Reading a nanobody interface on an IS3 family transposase

The surface this nanobody covers is a stretch of helix and a nearby loop, where hydrophobic side chains lie among charged ones. It belongs to an IS3 family transposase from Corynebacterium, possibly a single domain of that protein. All structures and binding effects here are model predictions, and experiments might show something different.

Target sequence: MDTANPKPEDLNARRLRDGVLVERISAVHQANYGVYGVRKMWHALHHEGIDIGREHTARLMRLAGVPGKK

Starting nanobody: QVQLVESGGGLVQAGGSLRLSCAASGRTSSIFLVGWFRQAPGKEREIVGAIEWKTGKPYYADSVRGRVTISRDYAQNTVYLQMNSLKPEDTAVYYCAAMKKLDVSKRRFIDSFAYWGQGTQVTVSS

Structure prediction before any mutation:
């Protein structure tokens, strides 16, 4: 029934999703000798099947502690 | 393009263990994540954990961390959910699901999972 009141996504699901994103960013960064900026990271994530915006990518790179911010 | 079939559900006593299986078929090489979800009567479907299809890296919801293990047999196209120290509140229909792409523009993480199994009932008696 499509009339059920939608609820905000559970915080556990959001945290798990963010964990996946941070892990993939860290792995790509290591595989590329730590030289990727936000644009190259964004492209690499899309190649892996992660559809994410550039600003969101930059924010997650900062959270993961990888270079790429100014 | 991807079909998923769960098995291994059943009745188990509290404190016991159970292993669920999720057999994938079709275009399985395109899978990014396989997730395990559960839905108790009258509640929303909730994530239990997920595993990266190609690397085998697992992720767990905080509510089940330490009690479940997710693993993958890539050669058999099968994902497992091992549940230990089961409690009556773990009673639910358990589903496996797959995503090919993680689309962060979707409102909910669950909305990126496009392929779902039929579910398998797990009942934990006290």
């Amino acid at each position: 029934m499509d009339t059920a009141n939608p609820k905000p996504e559970d915080l556990n699901a959001r945290r798990l999703r963010d964990g996946v994103l941070v892990e993939r960013i860290s792995a790509v960064h290591q595989a590329n000798y730590g030289v990727y900026g936000v644009r190259k990271m964004w492209h690499a994530l899309h190649h892996e099947g992660i559809d994410i915006g550039r600003e969101h990518t930059a924010r997650l790179m900062r959270l993961a502690g990888v270079p790429g911010k100014k | 393009q991807v079909q998923l079939v769960e098995s291994g559900g059943g009745l188990v006593q509290a404190g016991g263990s159970l292993r669920l299986s999720c057999a994938a078929s079709g275009r399985t090489s395109s899978i990014f994540l396989v997730g395990w979800f559960r839905q108790a009567p009258g509640k929303e479907r909730e994530i239990v954990g997920a595993i990266e299809w190609k690397t085998g890296k697992p992720y767990y919801a905080d509510s089940v961390r330490g009690r479940v293990t997710i693993s993958r047999d890539y050669a058999q196209n099968t994902v497992y959910l091992q549940m230990n120290s089961l409690k009556p509140e773990d009673t639910a229909v358990y589903y496996c699901a797959a995503m090919k792409k993680l689309d962060v523009s979707k409102r909910r993480f669950i909305d990126s999972f496009a392929y779902w199994g039929q579910g398998t009932q797990v009942t934990v008696s006290s």

Residues are numbered sequentially along each chain, without an antibody numbering scheme. Every mutation is in the nanobody, and each mutant is built from and compared with the reference, the best design so far.

In CDR3, Leu102 rests against the target's Arg17 and Leu21, and its backbone hydrogen-bonds to that of Gly49 and Asp51. Is Leu102Ile predicted to be a stronger binder, a weaker one, or no different? Weaker. The mutant cannot be placed on the target with confidence. Isoleucine is just as hydrophobic but branches closer to the backbone, which may spoil the fit or disturb those hydrogen bonds.

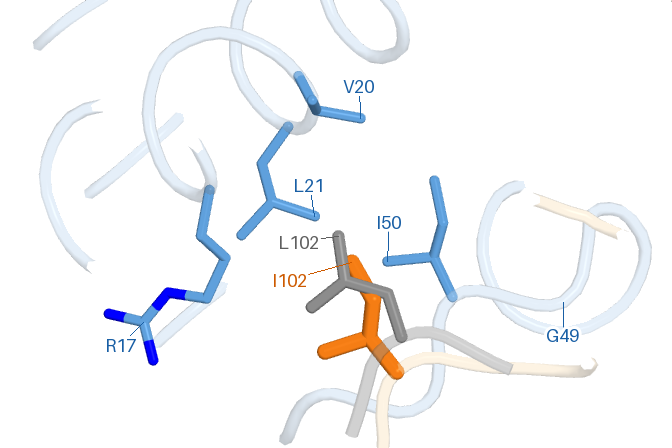
Leu102Ile near Arg17, Leu21, Gly49 and Ile50, with the old side chain gray, the new one orange and target residues blue. Throughout, dashed lines are the polar contacts of just the one model drawn; a bond that most other predictions lack is treated as absent in the text.

Ser105 of CDR3 only grazes the target's Asp51. Would Ser105Ala be expected to bind less well than the reference? No, about as well. Alanine grazes Asp51 too, and the nanobody's Lys101 gains contact with that residue. The serine hydroxyl appears dispensable, and the reference stands.

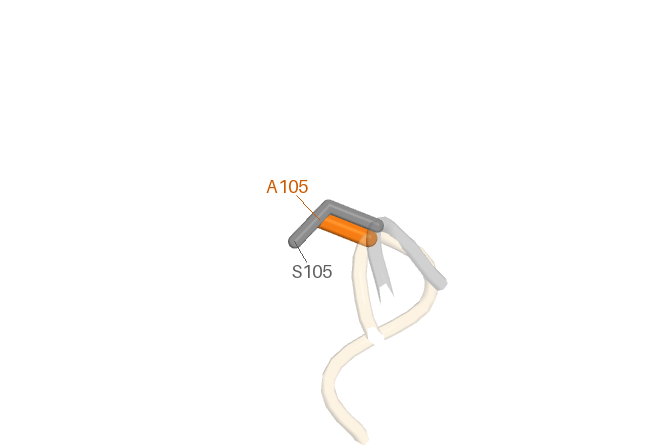
Ser105Ala, with no target residue close enough to draw.

Phe32 in CDR1 lies against the target's Val20 and Ile50. Does Phe32Tyr improve predicted binding? No, it is a regression, and no reliable binding arrangement emerges. The added hydroxyl may be too bulky or too polar beside these hydrophobic side chains.

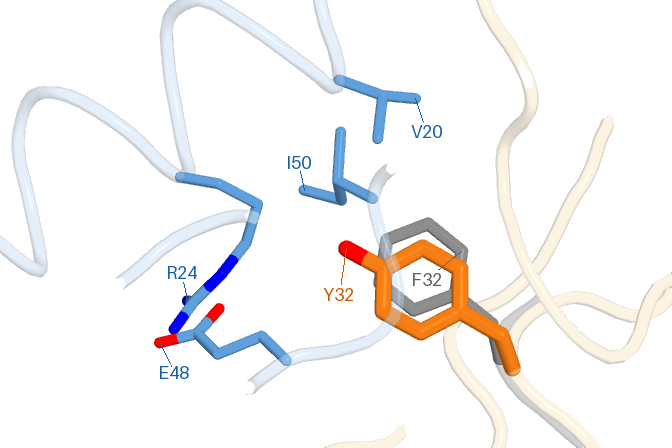
Phe32Tyr beside the target's Val20, Arg24, Glu48 and Ile50.

With Phe32 still on Val20 and Ile50, the reference also presses Asp103 of CDR3 against the target's Asp51, bringing like charges together. True or false: Phe32Ile + Asp103Lys would outperform it in predicted binding. True, and this mutant becomes the reference. Ile32 only brushes Glu48 and Gly49, and Lys103 only brushes Asp51. Relief of charge repulsion is a plausible explanation, though neither mutation is tested alone.

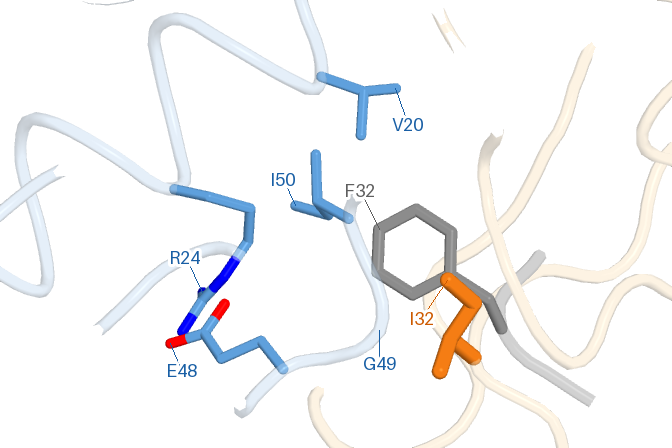
Phe32Ile among the target's Val20, Arg24, Glu48, Gly49 and Ile50.

Glu52 in CDR2 forms a salt bridge with the target's Arg24, while Leu102 now touches Ile50 as well as Arg17 and Leu21. Is modelled binding impaired by Glu52Asp + Leu102Lys? Yes, severely, and the mutant's position on the target becomes uncertain. Lysine brings a positive charge into a largely hydrophobic site beside Arg17, which seems a likely cost. The shorter acid at position 52 may also contribute.

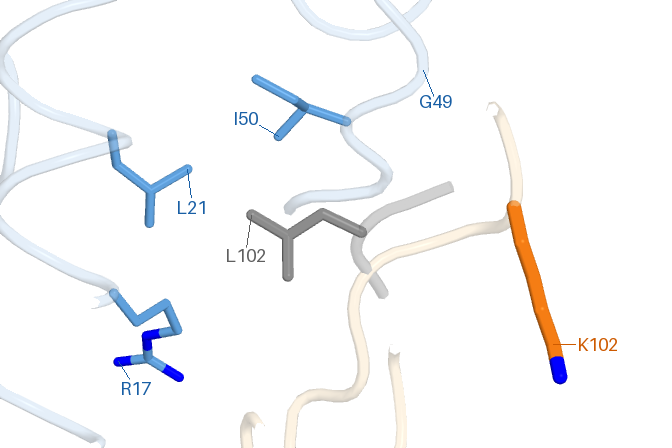
Leu102Lys, laid onto the earlier design's pose, near the target's Arg17, Leu21, Gly49 and Ile50.

Thr55 of CDR2 lightly touches the target's Arg24, and Leu102 sits among Arg17, Leu21 and Ile50. Where does Thr55Pro + Leu102Val fall in the predictions: stronger, weaker or unchanged? Much weaker, with no dependable model of the complex. Valine shares isoleucine's early branch and is shorter, so it may fill the site poorly. Proline could also distort CDR2, and the effects cannot be separated.

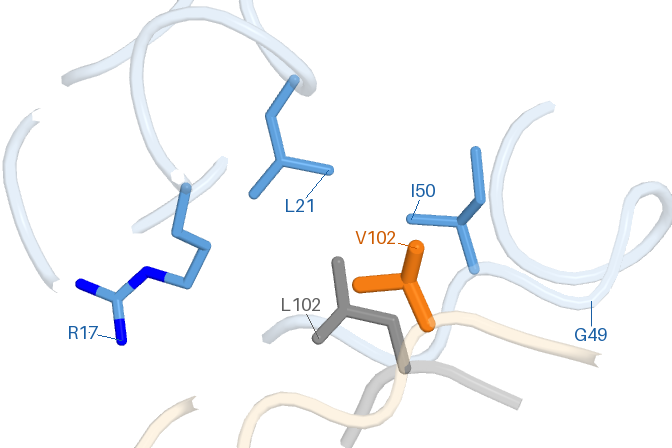
Leu102Val with the target's Arg17, Leu21, Gly49 and Ile50.

Tyr59 in CDR2 lies across Leu16, Gly19, Val20 and Glu23 of the target helix, whereas Lys100 in CDR3 has no lasting contact. Would Tyr59Trp + Lys100Arg be predicted to bind less well than the reference? Yes, less well. Trp59 covers the same residues and Arg100 skims Gly49, but the nanobody's Glu52 now sits near the target's Glu23. That meeting of negative charges may explain the loss, though it cannot be traced to either mutation.

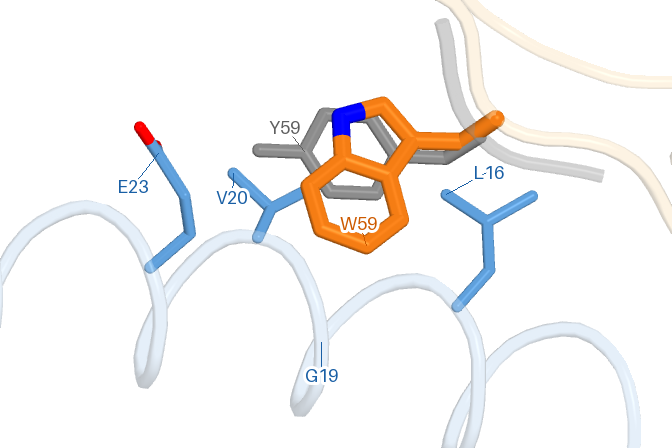
Tyr59Trp over the target's Leu16, Gly19, Val20 and Glu23.

Lys100 has no steady partner on the target. Does Lys100Ser represent an improvement in computed binding? No, it is neither better nor worse, so lysine stays. Serine makes only glancing contact with Gly49, suggesting that a long, charged side chain is unnecessary here.

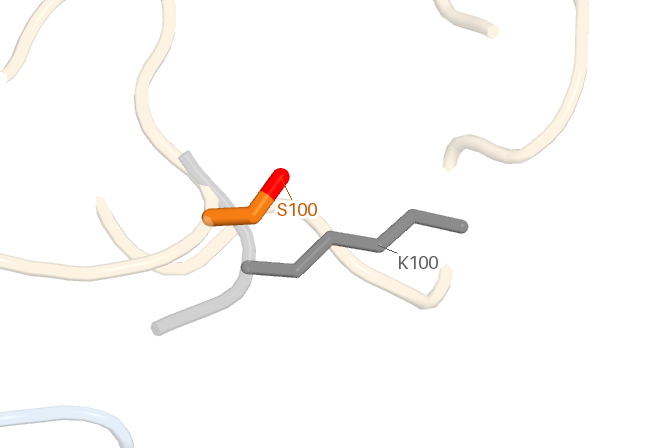
Lys100Ser, with no target residue within drawing range.

Lys103 just reaches the target's Asp51. True or false: Lys103Arg would beat the reference in predicted binding. False, the two would roughly tie, and lysine is kept. Arginine makes the same faint contact, so the shape of the positive group seems to matter little.

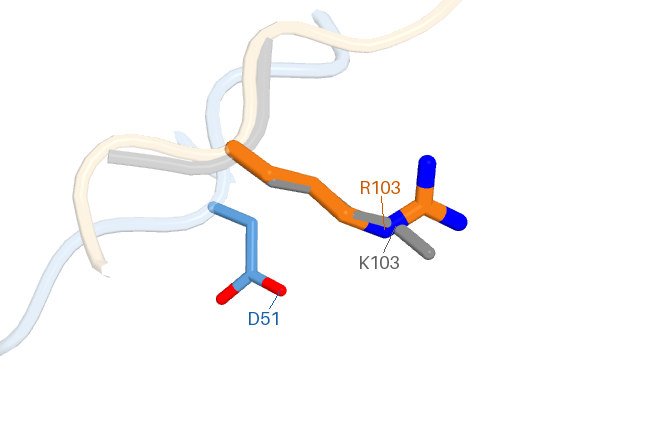
Lys103Arg next to the target's Asp51.

Lys101 in CDR3 leans on the target's Asp51. Is binding expected to suffer with Lys101Arg? Not at all; it is enhanced, and the mutant becomes the reference. Arg101 forms a salt bridge with Asp51, hydrogen-bonds to the backbone of His46 and lies against Gly49. Its broad guanidinium group can donate hydrogen bonds in several directions, which probably lets it engage the acid and the backbone together.

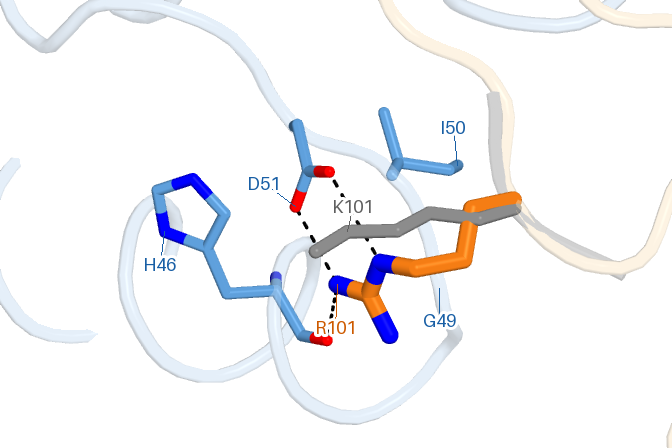
Lys101Arg with the target's His46, Gly49, Ile50 and Asp51.

Lys100 now grazes the target's Gly49, and Leu102 retains its contacts with Arg17, Leu21 and Ile50 and its backbone hydrogen bonds. Should Lys100Gln + Leu102Ala be classed as a stronger, weaker or unchanged binder in the model? Far weaker, and it finds no convincing placement. Since position 100 tolerated serine, the likelier cause is alanine leaving empty the space that leucine filled, although neither mutation is isolated.

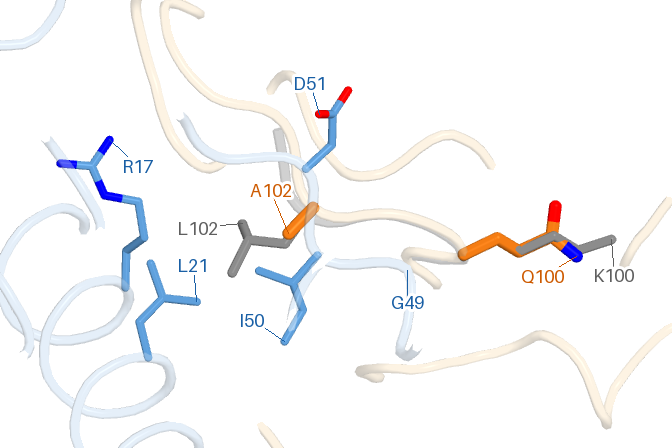
Leu102Ala and Lys100Gln near the target's Arg17, Leu21, Gly49, Ile50 and Asp51.

Tyr59 still spans the target's Leu16, Gly19, Val20 and Glu23. Would Tyr59Ala bind less well than the reference, according to the prediction? No, about as well, and tyrosine is retained. Of those partners, alanine keeps only Leu16. Elsewhere, the nanobody's Val104 gains contact with His56, and framework contacts shift around Glu9, Asp10 and Asn12 of the target. These adjustments may compensate, or the ring may contribute less than its broad footprint suggests.

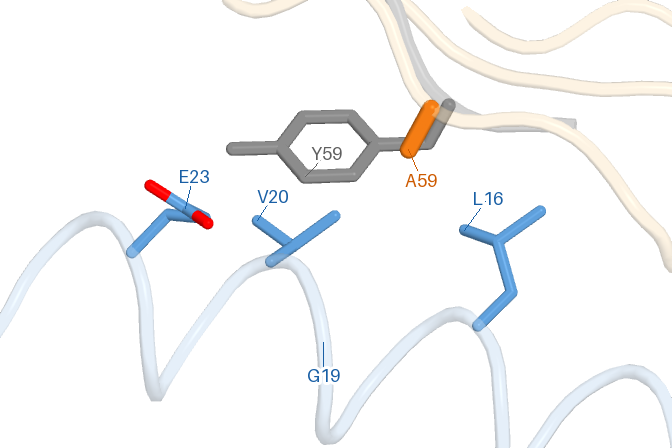
Tyr59Ala facing the target's Leu16, Gly19, Val20 and Glu23.

Arg107 of CDR3 makes a marginal contact with the target's Glu9. Is Arg107Asp an improvement in predicted binding? No, nor is it a setback, and the reference is unchanged. Aspartate has no consistent contact with the target, so this position probably lies too far out for a charge reversal to matter.

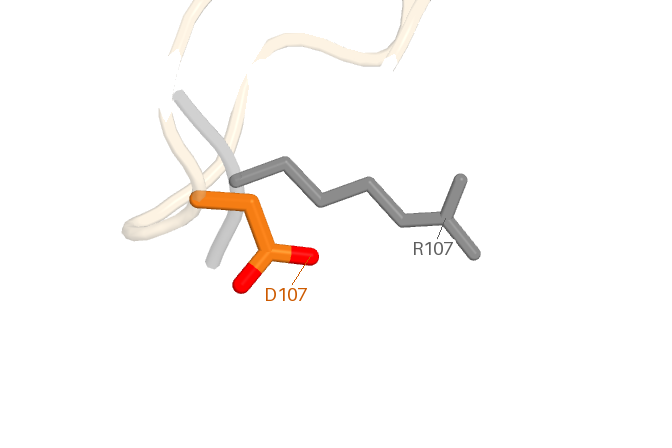
Arg107Asp, with no target residue near enough to show.

Glu52 still forms its salt bridge with the target's Arg24. True or false: Glu52Asn would outperform the reference in modelled binding. True, and it is carried forward. Asn52 only skims Arg24, but the nanobody's Tyr59 gains a hydrogen bond to Glu23 while leaving Gly19, and Ile32 settles against Gly49. A neutral residue may suit a spot where the target presents an acid as well as a base, with the new contacts outweighing the lost salt bridge.

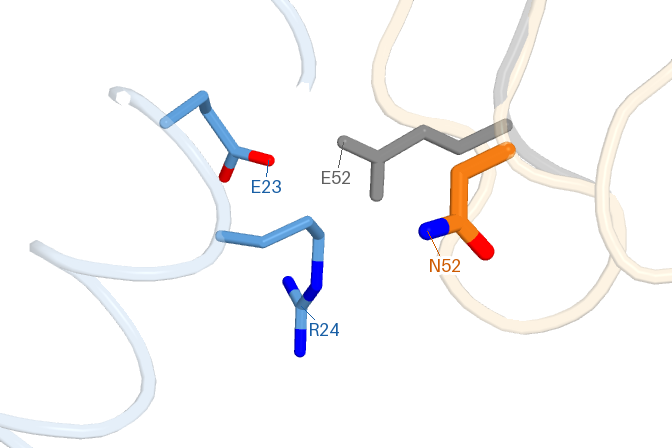
Glu52Asn beside the target's Glu23 and Arg24.

Thr55 brushes the target's Arg24, and Lys106 in CDR3 has no regular contact. Is predicted binding impaired by Thr55Trp + Lys106Leu? No, it is enhanced, and both mutations enter the reference. Trp55 still only brushes Arg24, and Leu106 finds no steady partner. Further off, the nanobody's Arg108 moves from Glu9 to Asp10, its Glu44 comes against the like-charged Glu9, and its Phe109 loses contact with Leu16 and a backbone hydrogen bond to Glu9. These contacts do not explain the gain, and neither mutation can be credited alone.

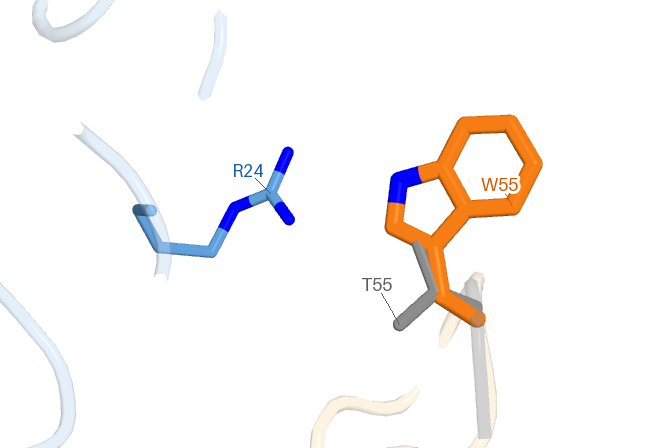
Thr55Trp next to the target's Arg24.

Trp55 lightly touches the target's Arg24, while Arg101 hydrogen-bonds to His46, lies against Gly49 and forms a salt bridge with Asp51. Is Trp55Thr + Arg101Lys predicted to bind more strongly, more weakly or about the same? More weakly, so the reference stays. Thr55 keeps a faint contact with Arg24, but Lys101 merely rests on Asp51, without the salt bridge or hydrogen bonds. The nanobody's Val104 also loses its packing against Asp51, and Arg108 leaves Asp10. This fits the earlier benefit of arginine alone, though losing tryptophan may play a part.

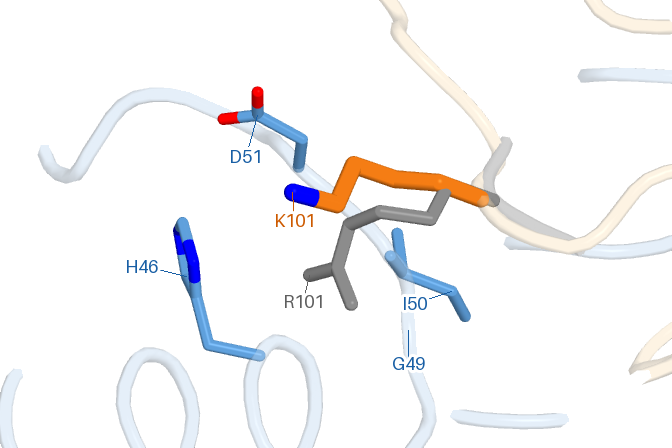
Arg101Lys with the target's His46, Gly49, Ile50 and Asp51.

The best design overall carries Phe32Ile + Glu52Asn + Thr55Trp + Lys101Arg + Asp103Lys + Lys106Leu. It is predicted to bind far better than the starting nanobody, and its interface is modelled with confidence.

Final nanobody: QVQLVESGGGLVQAGGSLRLSCAASGRTSSIILVGWFRQAPGKEREIVGAINWKWGKPYYADSVRGRVTISRDYAQNTVYLQMNSLKPEDTAVYYCAAMKRLKVSLRRFIDSFAYWGQGTQVTVSS

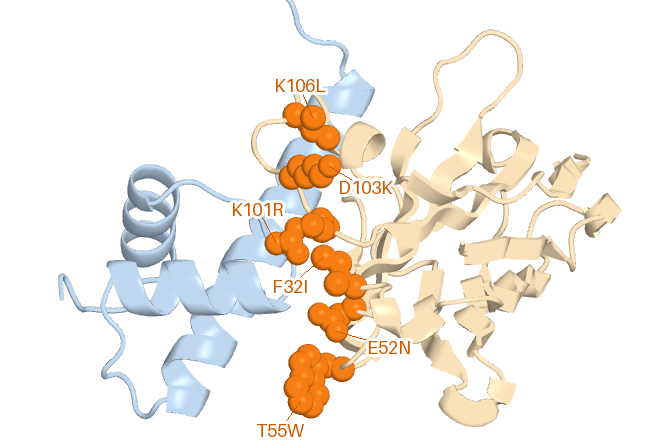
The whole final complex, with the target pale blue, the nanobody pale orange and the side chains that differ from the start as orange spheres.

For this target, the predictions favor a CDR3 fitted closely to the loop from Gly49 to Ile52. Leucine is preferred at nanobody position 102, against the target's Arg17 and Ile50, since every mutant replacing it fares worse, although only isoleucine is tested alone. Its backbone and that of Val104 hydrogen-bond to the loop, while the valine side chain meets Leu21 and Ile52. Arginine at position 101 is favored for engaging the target's His46 and Asp51, and lysine or arginine serves at 103.

Along the target helix, the nanobody's Ile47 and Phe109 supply hydrophobic contact around Ala13, and its Asp62 pairs with Arg15, though none of these is varied. Neutral asparagine is preferred to glutamate at position 52. Position 59 tolerates alanine, and 100, 105 and 107 also accept substitutions. Trp55 and Leu106 are supported only as a pair. The predictions argue against replacing Leu102, against tyrosine at position 32 and, more tentatively, against placing acidic side chains near the target's Asp51 or Glu23.